Side-chain preferences at a nanobody interface with a DUF2384 protein

A phenylalanine on a loop near the N terminus stands out in the otherwise largely helical site considered here. It belongs to the target, a DUF2384 domain-containing protein from a Gammaproteobacteria bacterium, and the binder is a nanobody of 120 residues.

Target sequence: MVFKINKPFESERKISQSVIQVIELLGMYNAELARILGQQCGDIGELTSGQRCIKRGSNAWHQAALFIETYHLLFDYFDADSVAMYHWMRAHNKHLKGTPHLLIVDDNKLQSIHDYLCQLNQQKSQQADR

Starting nanobody: QVQLQESGGGLVQAGGSLRLSCAASGRTKGFLQMAWFRQTPGKEREFVAAIRLYIDPPLYADSVKGRLTISRGNAKNTVSLQMNVLKPDDTAVYYCAAAYGSSLTNPDYWGQGTQVTVSS

Modelled complex:
């Protein structure tokens, strides 16, 4: 089951909770979140326990916001089909020349995946208008 | 099909306030951001403000910074423009726009516009 996160950027606590929720909804691990946010494994433990929040204006804030936005673009593209979303993230993509999940976690390509999903949503809407 | 409907325009005295709203309907999934533009007769349409649906802060044109505030509306796919300390120079037709991409040079959809007139 997947859902859109309500007001994820409302506060430092809300974005912190929201990005952890996105990881869970996509079936990913805390260690992968650490790589996405550019943080150490120890730092992520404090985040997931609620001891720390992602600070506004930090690189972690930018990455978390971008990741949450990417999740919502994926959600919209697949019309909330959690199985399709899961498989798309983990299948080789010819246009991206790699697996979206691994490109985001291992290759620092979150912005690229985000932009590609913007294109997919635009194309889907334009095709439906024809 | 996507339609953008502006509302809230009208006549107001200088120094006054006005709140514009824009509602998007139809096939609205996947929008990245919504924005306001304005146009005076004989001039090109100019950017006023934009809001990403999920990333803060909003973006503003320098000429309106501190006086105009774009925000997400209570209803889904709705944005508002709170216009304070209005000047005669703010007189224009205000257009709502929506885009799938991060560039606002060529938004994907436009509303019909709502007239704002600021009298001295």
């Amino acid at each position: 089951m997947v859902f859109k996160i309500n007001k994820p950027f409302e506060s430092e606590r809300k974005i912190s909770q929201s990005v952890i929720q996105v990881i869970e909804l996509l079936g990913m691990y805390n260690a992968e979140l650490a790589r996405i946010l550019g943080q150490q494994c120890g730092d992520i433990g404090e985040l997931t326990s609620g001891q720390r929040c992602i600070k506004r204006g930090s690189n972690a804030w930018h990455q978390a916001a971008l990741f949450i936005e990417t999740y919502h673009l994926l959600f919209d593209y697949f019309d909330a089909d959690s199985v399709a979303m899961y498989h798309w993230m983990r299948a080789h993509n010819k246009h991206l020349k790699g697996t979206p999940h691994l490109l985001i976690v291992d290759d620092n390509k979150l912005q690229s995946i985000h932009d590609y999903l913007c294109q997919l949503n635009q194309q889907k809407s334009q095709q439906a208008d024809r | 099909q996507v339609q953008l409907q502006e509302s809230g325009g009208g006549l107001v005295q200088a120094g006054g306030s006005l709140r514009l709203s824009c509602a998007a309907s139809g096939r609205t999934k996947g929008f990245l951001q919504m924005a306001w533009f304005r146009q005076t007769p004989g001039k090109e349409r100019e950017f006023v403000a934009a809001i990403r649906l999920y990333i803060d802060p909003p973006l503003y044109a320098d000429s309106v910074k501190g006086r105009l505030t774009i925000s997400r509306g209570n209803a889904k796919n709705t944005v508002s423009l709170q216009m304070n300390v209005l000047k005669p120079d703010d007189t224009a037709v205000y257009y709502c726009a929506a885009a799938y991409g991060s560039s606002l040079t060529n938004p994907d959809y436009w509303g019909q516009g709502t007239q704002v007139t600021v009298s001295s």

All structures are predictions, and every effect on binding is computed from them rather than measured. Numbering is sequential along each chain and follows no antibody scheme. Each candidate is made from, and compared with, the running best, initially the starting design.

In the starting model, CDR1 of the nanobody sets Lys29 and Gly30 against the target's acidic patch at Asp76 and Asp79, while its Leu32 lies among target Glu69, His114 and Cys118. CDR2 reaches the loop phenylalanine, target Phe9, and pairs its Arg52 with target Glu69. CDR3 follows the target's C-terminal helix from Asn121 to Asp129.

The first candidate has phenylalanine in place of Tyr109 in CDR3 and is predicted to bind far worse. The tyrosine forms hydrogen bonds with target Ser125 and Asp129, whereas the variant cannot be placed reliably on the target. Since only the hydroxyl is removed, those bonds probably help to anchor the starting design.

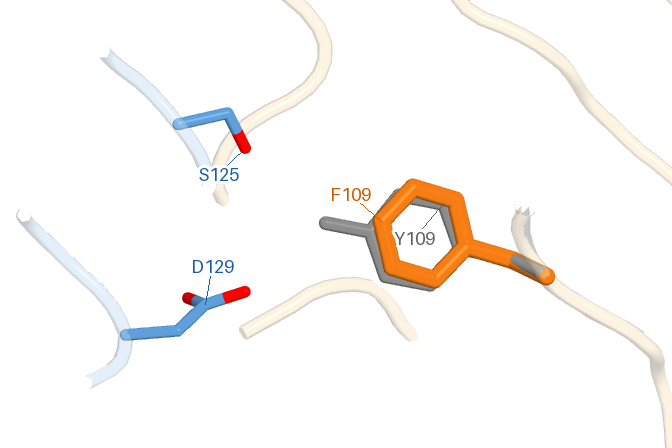
Phenylalanine in place of Tyr109, overlaid on the earlier pose, with the old side chain gray, the new one orange and target Ser125 and Asp129 blue. Only one of the repeated predictions is pictured each time, with dashes for its possible hydrogen bonds; the description keeps to bonds found in a majority of the models.

The second candidate combines glutamate in place of Asp56 in CDR2 with arginine in place of Tyr100 and leucine in place of Tyr109 in CDR3. The modelled interface deteriorates sharply. Beforehand, Asp56 forms a salt bridge with target Arg56, and Tyr100 lies along target Asn121, Gln122 and Ser125, hydrogen bonding to the serine. No dependable pose remains. Removing both tyrosines from the helix is a plausible cause, but the three effects cannot be separated.

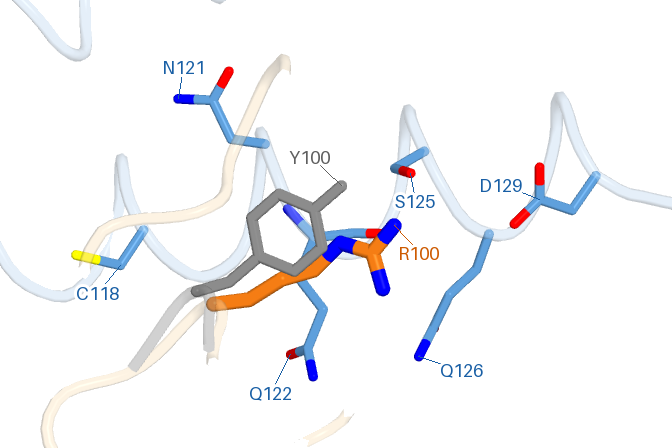
Arginine in place of Tyr100, overlaid on the earlier pose beside target Asn121, Gln122 and Ser125.

With tyrosine in place of Asp56 alone, the nanobody is much less likely to bind, by the model. A neutral ring cannot keep the salt bridge to target Arg56, and it needs considerably more room. Its bulk may be the difficulty, although the complex is too uncertain to show this.

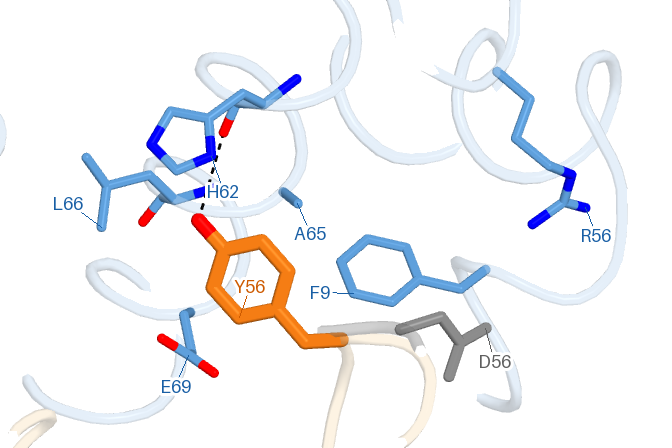
Tyrosine in place of Asp56, with target Phe9, Arg56, His62 and Glu69.

Asparagine in place of Tyr54, also in CDR2, underperforms by a wide margin in silico. The tyrosine rests against target Phe9 and Glu69, and without it the nanobody has no settled position. A short polar amide presumably cannot cover the surface that the ring does.

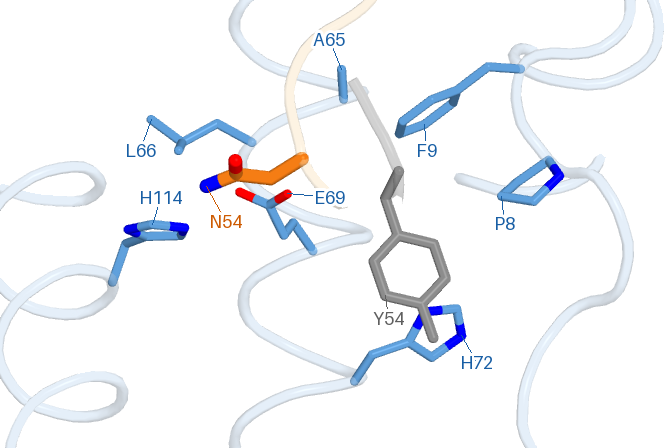
Asparagine in place of Tyr54, overlaid on the earlier pose near target Phe9, Glu69 and His72.

A candidate with serine in place of Asp108 in CDR3 is predicted to bind much more weakly. The aspartate accepts a hydrogen bond from target Gln122. Serine is shorter and may either miss that partner or support the loop differently; the model offers no trustworthy arrangement to decide between these.

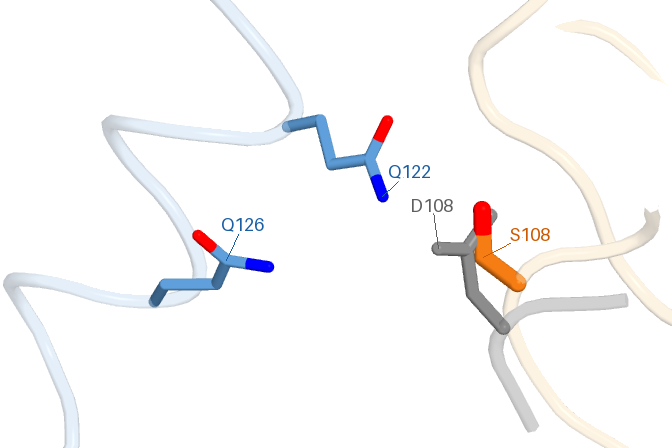
Serine in place of Asp108, with target Gln122 and Gln126.

Putting arginine in place of Ile55 in CDR2 makes the modelled interface deteriorate severely. The isoleucine has no stable contact with the target at this stage, and the variant's pose is uncertain, so contacts do not explain the result. A long, charged side chain may fit poorly near the nonpolar target residues Phe9 and Ala65.

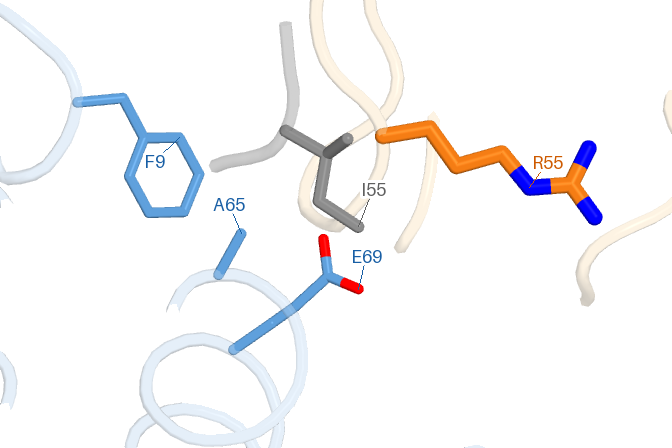
Arginine in place of Ile55, overlaid on the earlier pose near target Phe9, Ala65 and Glu69.

The next candidate carries isoleucine in place of Tyr54 and is predicted to bind far worse. The packing against target Phe9 and Glu69 gives way to an unresolved complex. Taken with the asparagine result, this suggests that hydrophobicity alone is insufficient and that the reach or flat shape of tyrosine matters.

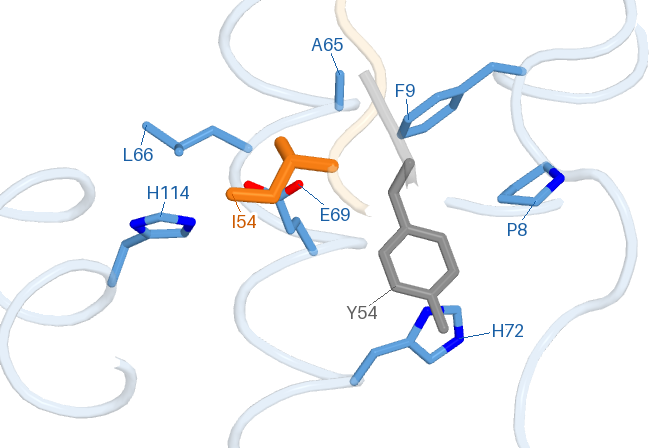
Isoleucine in place of Tyr54, overlaid on the earlier pose near target Phe9, Glu69 and His72.

Leucine in place of Tyr100 leaves the nanobody far less likely to bind, by the model. Leucine can neither hydrogen bond to target Ser125 nor lay a broad face along Asn121 and Gln122, and no convincing pose emerges. An aromatic ring seems better matched to this polar stretch of helix.

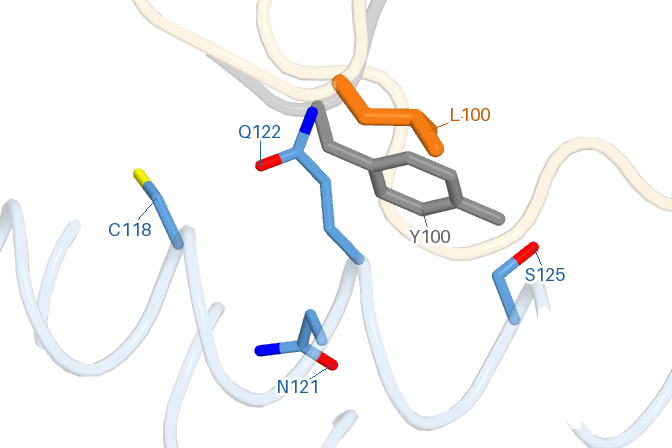
Leucine in place of Tyr100, with target Cys118, Asn121, Gln122 and Ser125.

With leucine in place of Phe31 in CDR1, the modelled interface improves, and this candidate becomes the running best. Neither side chain touches the target consistently, so the effect appears indirect, perhaps through the way the loops settle around a smaller residue. Binder Tyr54 gains a hydrogen bond to target Lys4, and binder Ile55 now meets target Ala65. The salt bridges from binder Arg27 to target Asp129 and from binder Asp56 to target Arg56 disappear, which implies that neither is essential.

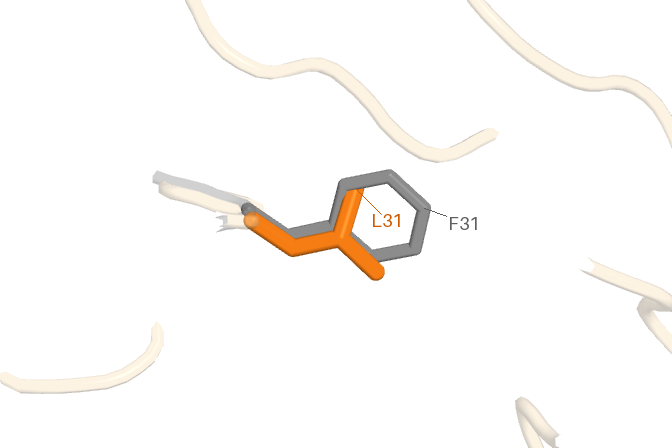
Leucine in place of Phe31, with no target residue near enough to be drawn.

Valine in place of Tyr54, methionine in place of Tyr100 and aspartate in place of Tyr109 together underperform heavily in silico. In the running best, Tyr54 contacts target Lys4, Phe9, Glu69 and His72, while the other two tyrosines hold the C-terminal helix. The variant, which cannot be positioned with confidence, loses all three rings and may bring a negative charge close to target Asp129. No single substitution can be assigned the blame.

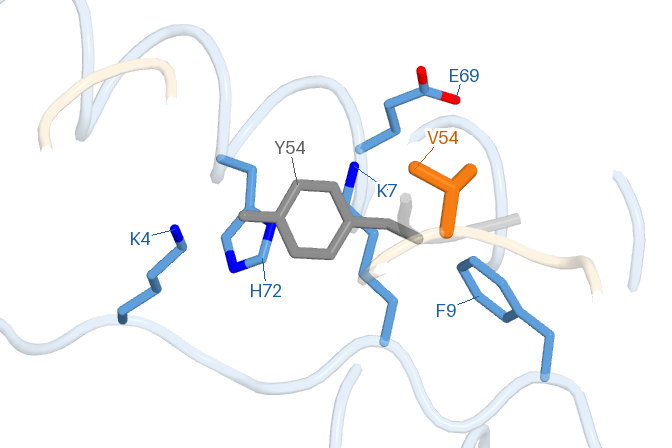
Valine in place of Tyr54, with target Lys4, Phe9, Glu69 and His72.

Another candidate has arginine in place of Lys29, tyrosine in place of Leu32 and glutamine in place of Asp108, and it is predicted to bind much more weakly. Lys29 ordinarily pairs with target Asp79, Leu32 nestles among target Glu69, Leu73, His114 and Cys118, and Asp108 bonds to target Gln122. Every replacement is larger, and crowding at position 32 is a reasonable suspicion, but there is no reliable structure to confirm it.

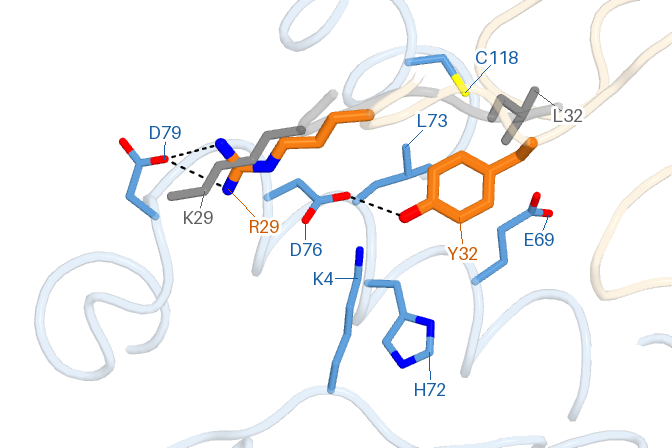
Tyrosine in place of Leu32 and arginine in place of Lys29, with target Glu69, Leu73, Asp76, Asp79 and Cys118.

Serine in place of Asp108, now on the Leu31 background, is again predicted to bind far worse. The hydrogen bond to target Gln122 is present before the substitution, and the complex is ill defined after it. The repetition suggests that serine suits this position poorly whichever residue occupies position 31.

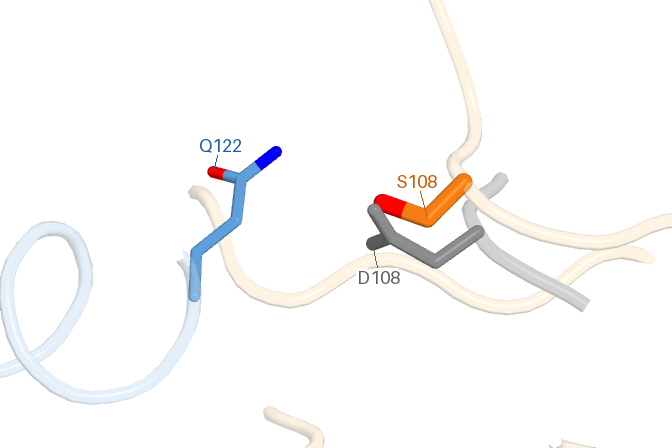
Serine in place of Asp108 in the Leu31 design, beside target Gln122.

Within CDR3, lysine in place of Ser102, serine in place of Thr105 and asparagine in place of Asp108 yield a candidate that is predicted to bind more tightly. All three are carried forward. Where Ser102 has no lasting contact, Lys102 reaches target Asp115 and forms a salt bridge. Position 105 makes no steady contact before or after, Asn108 only grazes target Gln122, and binder Tyr100 loses its contact with target Asn121. The new charge pair is an attractive explanation, though it is not tested alone. A firm bond to Gln122 is apparently dispensable here, so its loss may not fully explain the serine results at position 108.

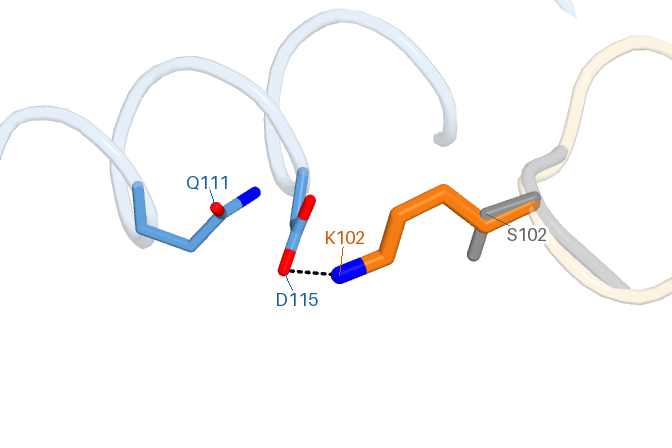
Lysine in place of Ser102, with target Gln111 and Asp115.

Aspartate in place of Ser103, the adjacent CDR3 residue, outperforms the running best in silico and is retained. Neither residue engages the target steadily, so the contacts leave the gain unexplained. An influence on loop conformation is possible.

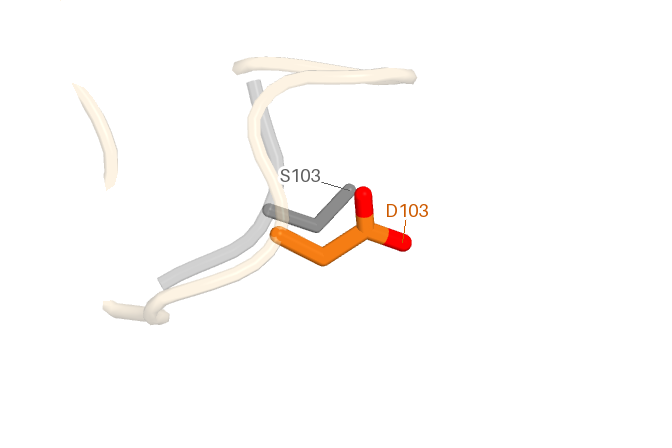
Aspartate in place of Ser103, with no target residue within drawing range.

With glutamate in place of Tyr54, the modelled interface deteriorates greatly. The tyrosine at this point lies against target Lys4 and His72 and hydrogen bonds to the lysine. Glutamate could in principle pair with Lys4, yet no credible pose results. As with asparagine and isoleucine, the missing ring is the likeliest reason, and the target's nearby acidic residues may add repulsion.

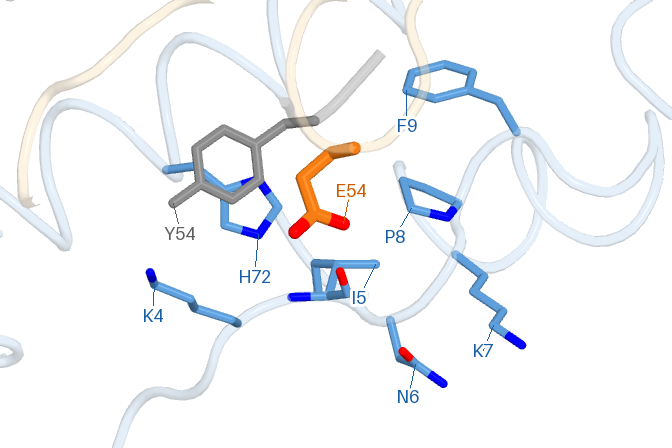
Glutamate in place of Tyr54, overlaid on the earlier pose near target Lys4, Phe9 and His72.

Glycine in place of Asp56 makes the nanobody more likely to bind, by the model, and joins the running best. The aspartate by now lies against target Phe9, a poor partner for a carboxylate, whereas glycine scarcely reaches that ring. The nanobody shifts, bringing its Ile55 onto target Glu10 and Ile15 and its framework Arg72 onto Phe9. Binder Tyr54 gives up its hydrogen bond to target Lys4, and binder Lys76 moves away from that same positive charge. Removing the side chain probably gives CDR2 room or flexibility to settle, which would also fit the poor result with tyrosine here.

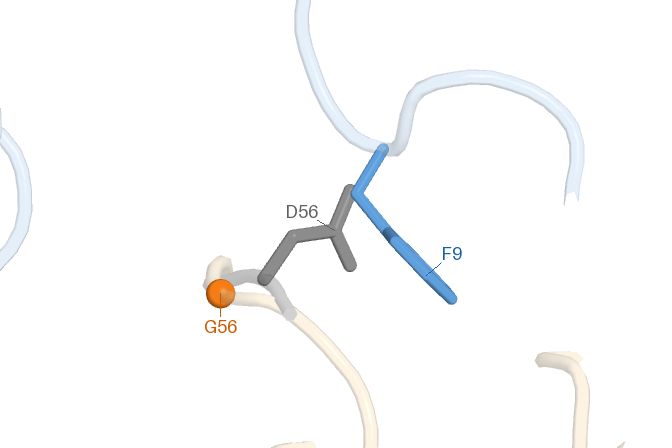
Glycine in place of Asp56, beside target Phe9.

A candidate with arginine in place of Lys29, asparagine in place of Tyr54 and glutamate in place of Gly56 is predicted to bind far worse. The substitutions alter the partner of target Asp79, remove a tyrosine that now touches target His72 and hydrogen bonds to Asp76, and return an acid to the vicinity of Phe9. The resulting pose is unreliable. Asparagine at position 54 is damaging by itself in the starting design and may suffice here, so the effect of Arg29 remains unknown.

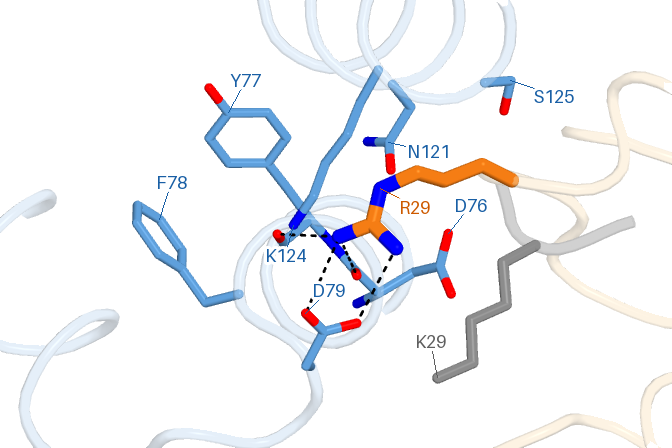
Arginine in place of Lys29, with target Asp76, Tyr77, Phe78 and Asp79.

Threonine in place of Arg52, methionine in place of Pro57 and tryptophan in place of Tyr100 leave predicted binding about the same, and they are not kept. Thr52 hardly reaches target Glu69, so the salt bridge is lost, but Met57 lies against target Phe9, which proline only brushes. Trp100 covers target Asn121, Gln122 and Ser125 without the tyrosine's hydrogen bond. As the pose shifts, binder Tyr54 gains target Glu69 and Leu73, and binder Arg27 gains a backbone hydrogen bond with Ser125. Meanwhile, binder Gly30 releases target Asp76, and binder Ile55 leaves Glu10 and Ile15. Gains and losses plausibly cancel.

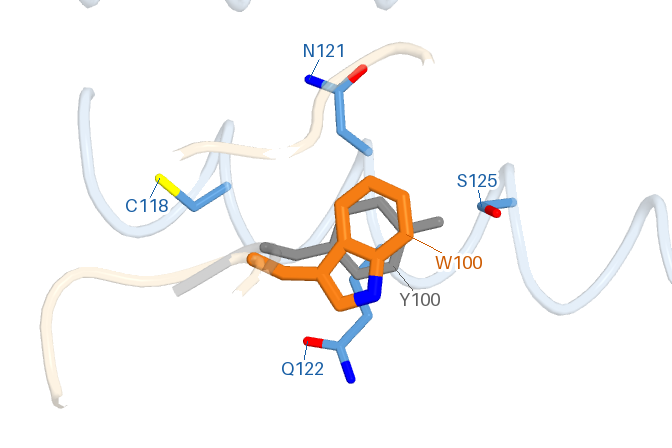
Tryptophan in place of Tyr100, with target Cys118, Asn121, Gln122 and Ser125.

The best design overall therefore carries Leu31, Gly56, Lys102, Asp103, Ser105 and Asn108. It is predicted to bind far better than the starting nanobody, and its interface is modelled with confidence.

Final nanobody: QVQLQESGGGLVQAGGSLRLSCAASGRTKGLLQMAWFRQTPGKEREFVAAIRLYIGPPLYADSVKGRLTISRGNAKNTVSLQMNVLKPDDTAVYYCAAAYGKDLSNPNYWGQGTQVTVSS

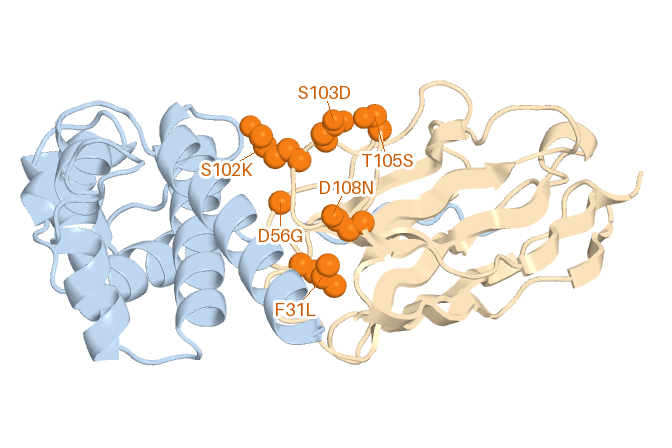
The whole final complex, with the target pale blue, the binder pale orange and the side chains that differ from the start shown as orange spheres.

Against this target, the predictions favor aromatic side chains at binder positions 54 and 100. Tyr54, against target His72 and Asp76, tolerates none of the replacements tried. Tyr100 covers target Gln122 and Ser125, and only tryptophan, in combination with other substitutions, proves an acceptable alternative. Aliphatic residues carry much of the remaining packing: binder Leu32 by target Leu73, His114 and Cys118, and binder Ile55 among target Glu10, Ile15, Ala65, Ile68 and Glu69. Target Phe9 is met by binder Ile51, Pro58 and Arg72, with glycine preferred at position 56.

The favored design also answers the target's acids with positive charges, pairing binder Arg27, Lys29, Arg52 and Lys102 with target Asp129, Asp79, Glu69 and Asp115, respectively, although not every pair appears indispensable. Binder Leu31 and Asp103 seem to help indirectly. Binder Tyr109 is worth keeping because its hydroxyl matters in the starting model, even though it is not among the final contacts. The predictions argue against non-aromatic residues at binder positions 54 and 100, arginine at 55, a bulky ring at 56 and serine at 108.